# Mutating a minibinder against a Ruegeria phasin domain

The target was a phasin domain-containing protein from Ruegeria.

Target sequence: MPTKSAKPEIQEALTDALKSMRGVMSMNPVVAPQIEQFWKAQDHLLSEAEEYSRLWFKRRHEATRTALQTARETTTGDNPDPAKTMQAVADWQRHSIERMVEDAREWFEMVSRCAKHVSETEADAIGESMEAASKAAGKSKS

Starting binder sequence: SLEEFLEKLEEYAKENEFPRRIAIVSAYIAANQFFEFAEENGSEEGEEVGEQLYLLAEKLLSS

A model of the two together, with the target as the first chain:
Amino acid sequence: MPTKSAKPEIQEALTDALKSMRGVMSMNPVVAPQIEQFWKAQDHLLSEAEEYSRLWFKRRHEATRTALQTARETTTGDNPDPAKTMQAVADWQRHSIERMVEDAREWFEMVSRCAKHVSETEADAIGESMEAASKAAGKSKS
Amino acid sequence: SLEEFLEKLEEYAKENEFPRRIAIVSAYIAANQFFEFAEENGSEEGEEVGEQLYLLAEKLLSS
């Protein structure tokens, strides 16, 4: 007796898309290189997003740990020097700005690499499709 | 550093139209993040960084 189960709509949609892609790739060698390059570009984008996220969280941990250290140093001592407390906060804010500049730079470099990869992948796929179309057209060679 | 980042954005924008759009969007996104940081923390330095990025994005958009 087959068991019916409700699958997540996302899983079902992904499965259907994969079946459609396989059918198209097997039926048309002109289209197959562009489909393959699309998935390669997506894989590259996901890898870049994963690495950026890892570095971003690493900096957020650093920012949090240094904020915690600053709070402990300014509240657990019996050294009530408001000028030193304000300087410690300002130093943390300055380091936070430096971390944010690094985050923005890494974001920009990540997007630039993804854009370059997409452009190069598209050019390669177009060239391969043009070669396949040429062969399929049966260019006159005697 | 911020100066190095601003220089990279501008240099990248000169390559052609698509890199120019990427540099503009990246500069606006970064500027907004610095403006939010400055508002939340009362940071004049954060606001100044945001302004520099915003002005560069405006310059690139209009060129």
């Amino acid at each position: 007796m087959p068991t019916k189960s409700a699958k997540p709509e996302i899983q079902e949609a992904l499965t259907d898309a994969l079946k459609s892609m396989r059918g198209v790739m097997s039926m048309n060698p002109v289209v197959a290189p562009q489909i393959e390059q699309f998935w390669k570009a997506q894989d590259h984008l996901l890898s870049e997003a994963e690495e950026y996220s890892r570095l971003w969280f690493k900096r957020r941990h650093e920012a949090t740990r240094t904020a915690l250290q600053t709070a402990r140093e300014t509240t657990t001592g019996d050294n009530p020097d408001p000028a030193k407390t304000m300087q410690a906060v300002a130093d943390w804010q300055r380091h936070s700005i430096e971390r944010m500049v690094e985050d923005a730079r890494e974001w920009f470099e990540m997007v630039s690499r993804c854009a370059k990869h997409v452009s190069e992948t598209e050019a390669d796929a177009i060239g391969e499709s043009m070669e396949a179309a040429s062969k399929a057209a049966g260019k006159s060679k005697s | 550093s911020l100066e190095e980042f601003l220089e990279k954005l501008e240099e990248y924008a000169k390559e052609n139209e698509f890199p120019r759009r990427i540099a503009i969007v990246s500069a606006y996104i970064a500027a907004n993040q610095f403006f939010e940081f400055a508002e939340e923390n009362g940071s004049e330095e954060g606001e100044e960084v945001g302004e520099q990025l915003y002005l560069l994005a405006e310059k690139l958009l209009s060129s």

All structures and effects described here were computed by a structure prediction model rather than measured, so real binding may differ.

## 1. L9→F

The mutation L9→F, in the binder's first helix, was predicted to weaken binding. Leucine had rested against the target's F108, but with phenylalanine the binder could not be placed reliably. Both side chains are hydrophobic, so the larger, stiffer ring may have been the wrong shape for the space. The starting design remained the template, the best design so far and the basis for the next variant.

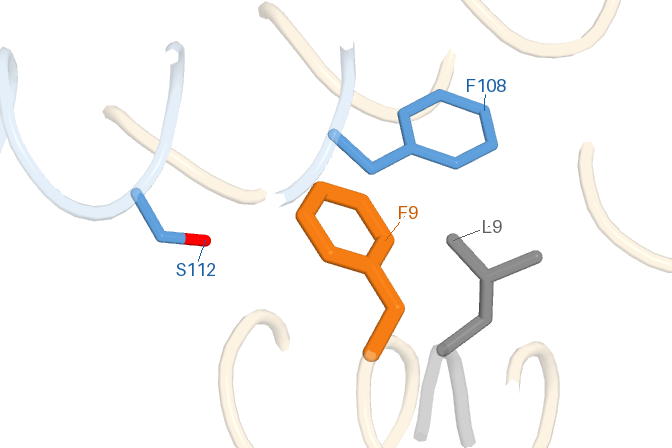
L9→F near target F108 and S112, with the old side chain in gray, the new one in orange and target residues in blue. Throughout, dashed lines are the polar contacts of just the one model drawn; the text follows the consensus of the predictions, so the two can differ.

## 2. F5→L + Y12→K

Together, F5→L + Y12→K were computed to be strongly unfavorable, and the template was kept. In the first helix, binder F5 had lain against target A104, R105 and F108, while Y12 met target F108 and S112. Without these aromatic rings, no dependable binding arrangement emerged. Lost packing was a plausible cause, though this variant could not show which mutation was responsible.

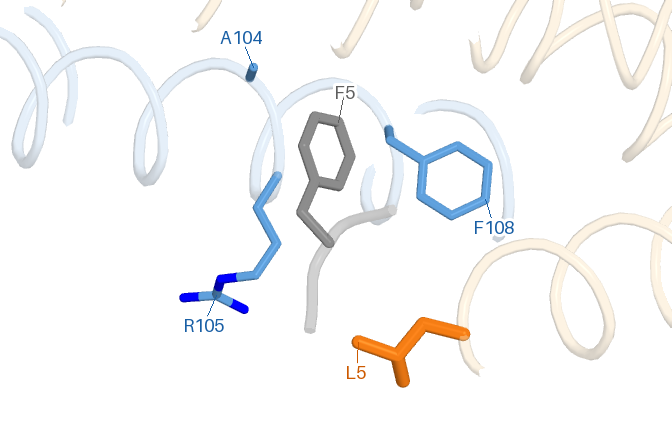
F5→L beside target A104, R105 and F108, with the variant overlaid on the template's pose.

## 3. F34→M

F34→M, in the binder's second helix, was expected to hurt badly and was discarded. The phenylalanine had covered a hydrophobic patch formed by target I97, M100 and V101, and the variant had no convincing position on the target. Methionine is also oily, but it is narrow and flexible, which suggested that this patch favored a broad, rigid partner.

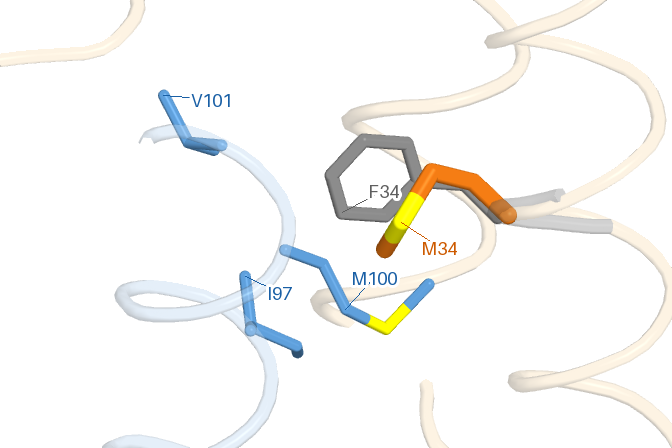
F34→M with target I97, M100 and V101, the variant superimposed on the template's pose.

## 4. K8→L

K8→L, in the first helix, was predicted to strengthen binding. The binder's lysine had formed a salt bridge with target E109, but it also sat close to the positive charge of target R105. Leucine gave up the salt bridge and settled against target F108. Relief from repulsion, along with the added hydrophobic contact, probably outweighed the lost attraction. This variant became the template.

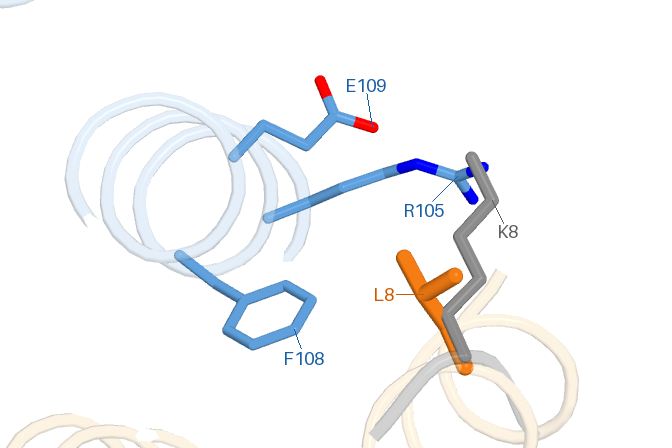
K8→L among target R105, F108 and E109.

## 5. I22→P

The I22→P variant was predicted to bind more weakly and was set aside. From the second helix, isoleucine had reached target F108 and V111. Proline kept only V111, and a new contact between binder A23 and target F108 did not make up the difference. Proline also lacks the backbone hydrogen that helps hold a helix together, so local strain may have added to the cost.

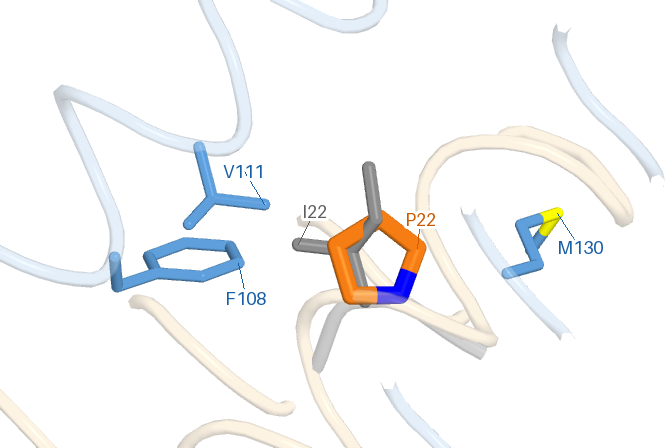
I22→P with target F108, V111 and M130, the old binder overlaid on the new pose.

## 6. L9→M + F37→T

The pair L9→M + F37→T was predicted to be very harmful. Binder L9 had touched target F108, while F37, in the second helix, had spread across target Q93, S96, I97 and M100. The modelled complex became too uncertain to interpret. A small threonine could hardly cover the same surface as a phenylalanine, but the methionine may also have contributed. Neither mutation was kept.

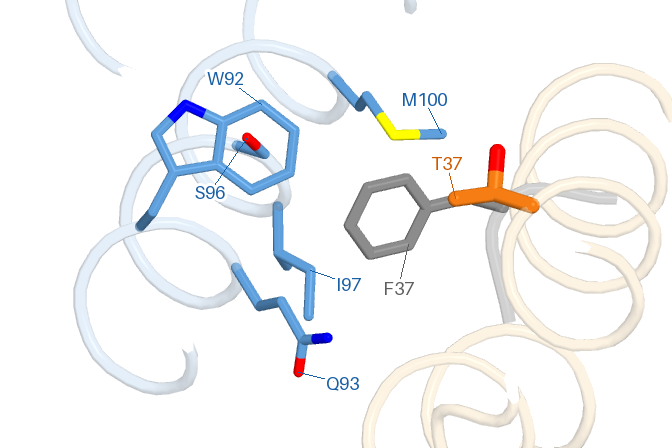
F37→T near target W92, Q93, S96, I97 and M100, with the variant placed on the template's pose.

## 7. Y12→F

Y12→F was computed to be unfavorable, so the template kept its tyrosine. The mutation removed only a hydroxyl group from this first-helix side chain, and the ring still lay against target F108 and S112. The contacts therefore did not explain the result, although the position may have preferred a side chain with a polar tip.

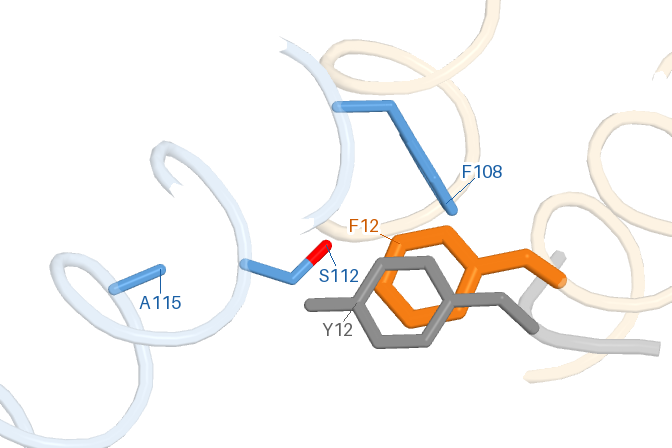
Y12→F alongside target F108, S112 and A115.

## 8. Q33→N

Q33→N, in the second helix, was predicted to be harmless but brought no clear gain. Glutamine had only grazed target M100, and the shorter asparagine did the same. Exchanging one amide for another at the fringe of the interface apparently mattered little, and the template stayed as it was.

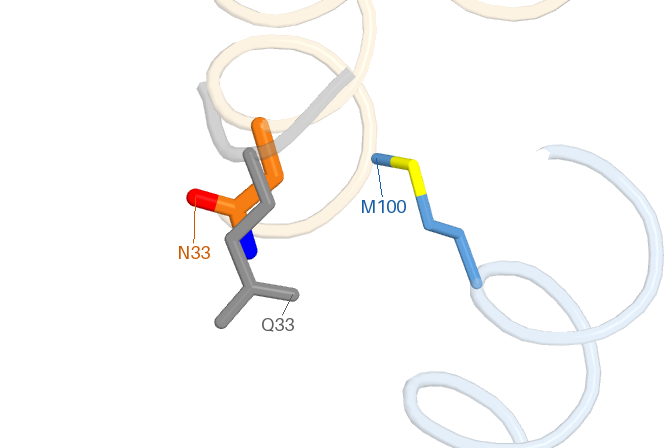
Q33→N next to target M100.

## 9. F5→Y

Adding a hydroxyl through F5→Y was expected to hurt. Tyrosine retained the ring's contacts with target A104, R105 and F108, and binder L8 even gained one with target E109, so the contacts offered no clear cause. One possibility was that the hydroxyl became partly buried, losing water without finding a good hydrogen-bond partner. The template kept F5.

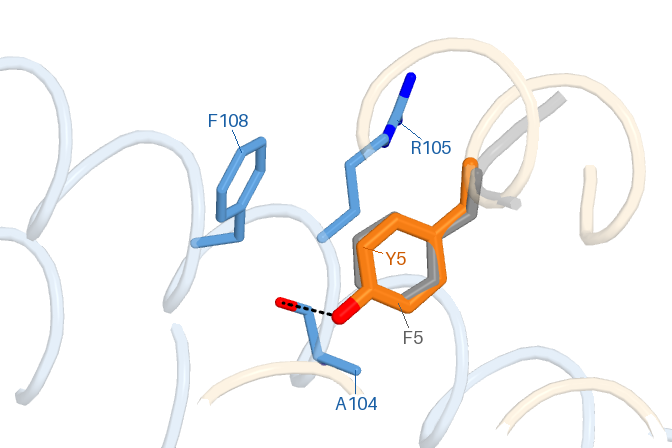
F5→Y facing target A104, R105 and F108.

## 10. F34→I + G46→N

Combining F34→I + G46→N was predicted to weaken binding, and both were dropped. Binder I34 still met target I97 and M100 but no longer reached V101. In the third helix, N46 leaned on target I97, which glycine had only skimmed.

Other contacts shifted too. Binder F5 picked up target V101 and binder V49 picked up I97, while binder I29 and E45 lost their packing against target W107 and I97, respectively. Poorer coverage at position 34 would fit the F34→M result, but the two mutations could not be judged separately.

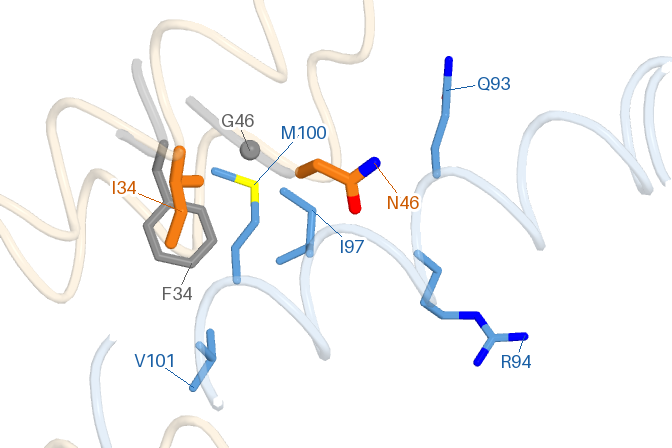
F34→I + G46→N with target Q93, R94, I97, M100 and V101.

## 11. Y12→K

On its own, Y12→K was predicted to be helpful, and it joined L8 in the template. Lysine stayed against target F108 but let go of S112. Meanwhile, binder A23 came into contact with F108, and binder I29 eased away from target W107.

Lysine can lay its carbon chain on a ring while leaving its charge in water, which fit the idea that position 12 favored a polar tip. The result also cast suspicion on F5→L in the second variant, although that pair had been tested before L8 was present.

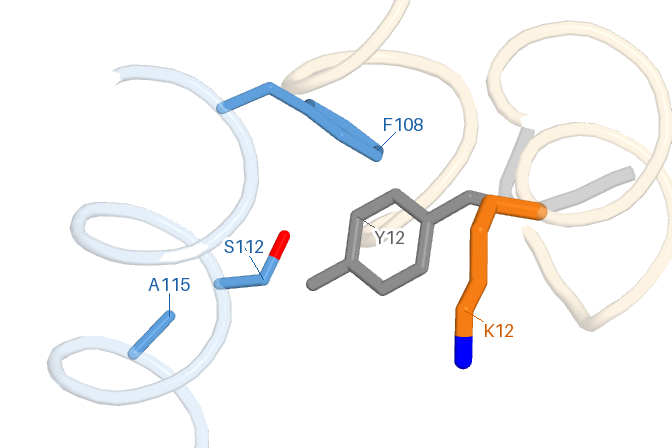
Y12→K beside target F108, S112 and A115.

## 12. S26→I

With S26→I in its second helix, the binder was predicted to bind more weakly. Serine had nestled against target F108. Isoleucine touched both F108 and W107, but binder A23 lost its own contact with F108. The bulky, branched side chain may have propped the helices apart where a small one let them sit close. Serine stayed in the template.

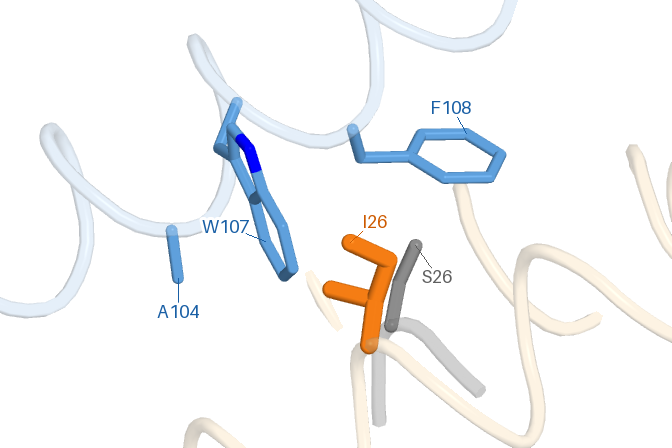
S26→I near target A104, W107 and F108.

## 13. P19→Q + I29→R

P19→Q + I29→R, both in the second helix, were computed to be favorable and were carried forward. Proline had made no lasting contact, whereas glutamine formed a hydrogen bond with target S112. Arginine lay against target W107, which isoleucine had only brushed, and binder L8 gained a contact with target E109.

Arginine's long chain and flat, positive end often pair well with tryptophan, and replacing a proline can change how a helix settles. Either mutation, or both, could have supplied the gain.

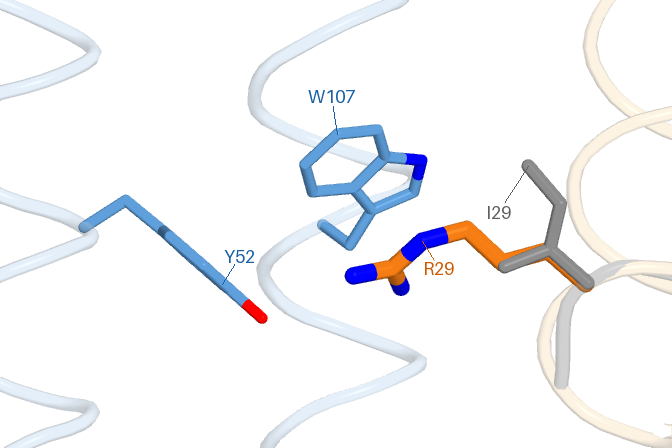
I29→R with target Y52 and W107.

## 14. F5→N + G46→M

F5→N + G46→M was predicted to weaken binding sharply, leaving the template unchanged. Binder F5 had covered target A104, R105 and F108, and G46 had sat at the edge of target I97. The variant yielded no trustworthy complex. A small, polar asparagine was probably a poor substitute for the ring, though crowding from methionine in place of glycine could also have played a part.

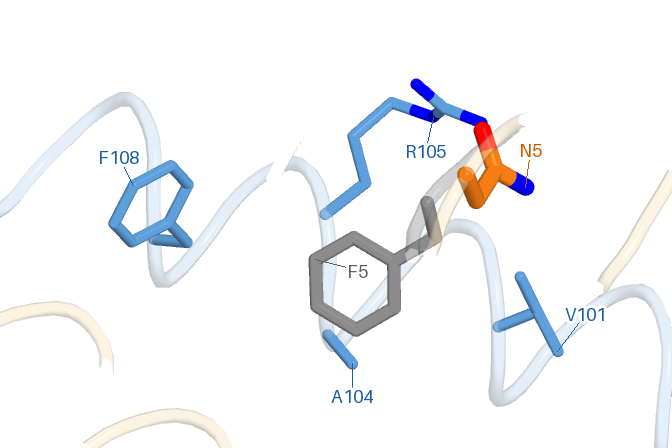
F5→N near target V101, A104, R105 and F108, with the variant overlaid on the template's pose.

## 15. Q19→N

Q19→N was computed to be roughly neutral, and the template retained glutamine. The shorter asparagine lost the hydrogen bond to target S112, and binder A23 slipped off target F108. That hydrogen bond therefore seemed to contribute little. The earlier gain from P19→Q + I29→R may have owed more to the arginine or to the removal of proline.

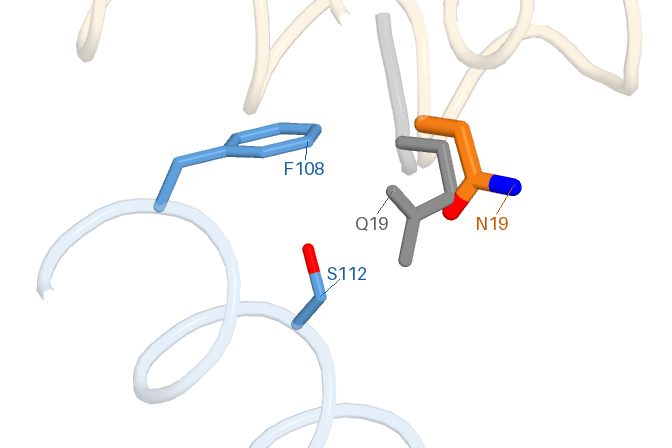
Q19→N alongside target F108 and S112.

## 16. S1→Y

S1→Y, in the loop at the binder's N-terminus, was predicted to be harmful and was not adopted. Serine had scarcely reached target V101. Tyrosine rested on target E98, and binder E45 gained a salt bridge with target R94. These additions left the outcome unexplained, a reminder that extra contacts need not mean tighter predicted binding.

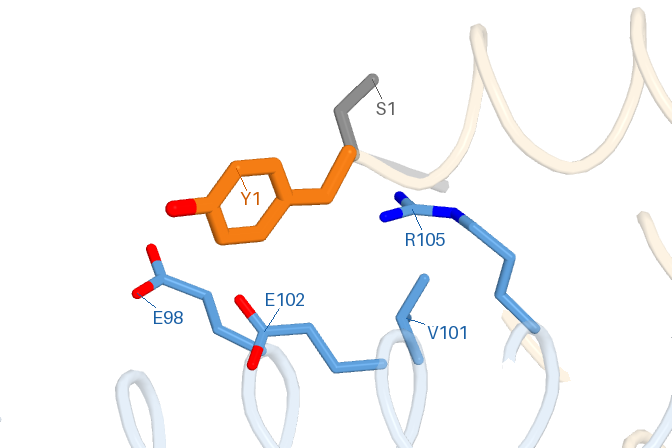
S1→Y with target E98, V101, E102 and R105.

## 17. F34→R

F34→R was computed to be highly unfavorable and was rejected. The binder's ring had covered target I97, M100 and V101, and with arginine there was no reliable docked structure. These nonpolar target side chains offer nothing to balance a charge, so burying one was probably costly. As with methionine and isoleucine here, the ring's shape was also lost.

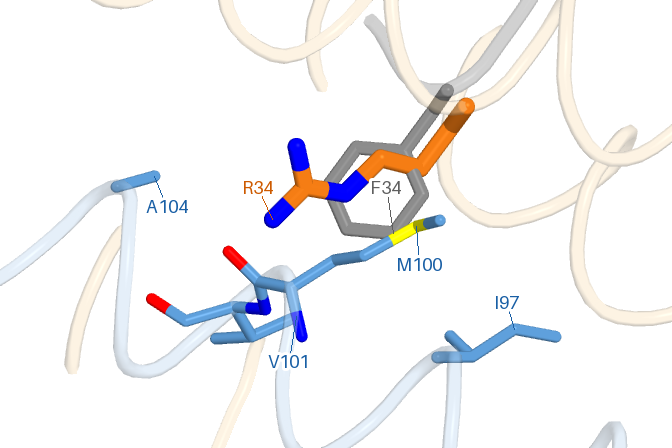
F34→R facing target I97, M100, V101 and A104.

## The final design and what this target wants

The best design was variant 13, which carried K8→L + Y12→K + P19→Q + I29→R. It was predicted to bind much more tightly than the starting design, and its interface was modelled with confidence.

Final binder sequence: SLEEFLELLEEKAKENEFQRRIAIVSAYRAANQFFEFAEENGSEEGEEVGEQLYLLAEKLLSS

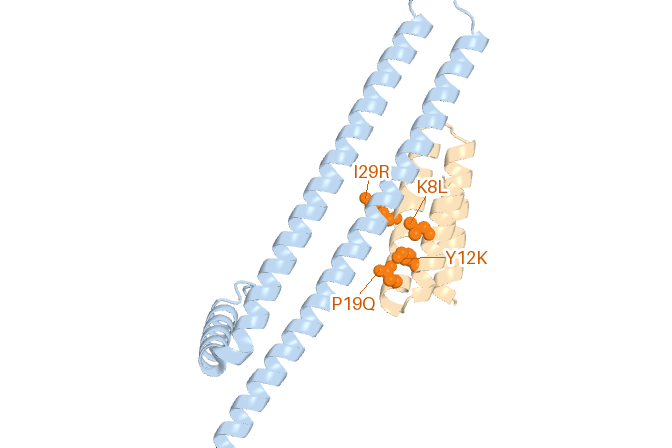
The whole final complex, with the target in pale blue, the binder in pale orange and the side chains that differ from the start as orange spheres.

The predictions favored a binder that covered a largely hydrophobic helical stripe running from target Q93 to A115. Binder phenylalanines appeared to anchor it: F5 on target A104, R105 and F108, F34 on I97, M100 and V101, and F37 on Q93, S96, I97 and M100. The evidence was firmest for F34 and weakest for F37, which was changed only in a pair. Toward the ends of the stripe, binder F18 met target A115, E45 touched target I97, and N41 made a backbone hydrogen bond with target Q93, though none of these was varied.

Target F108 was the hub, surrounded by binder F5, L8, L9, K12, I22, A23 and S26. Here the predictions favored leucine at positions 8 and 9, a long side chain with a polar or charged tip at 12, isoleucine over proline at 22, and a small residue at 26. Nearby, they favored the combination of arginine at 29, against target W107, and an amide side chain at 19.

The changes to avoid, by these predictions, were replacing the anchoring rings with smaller or more polar side chains, adding bulk at binder positions 1, 9 or 26, and placing a positive charge beside target R105. Charge appeared to suit places where a long side chain could lie on a target ring and plausibly still reach water, while the patch around target I97, M100 and V101 favored a flat, nonpolar ring.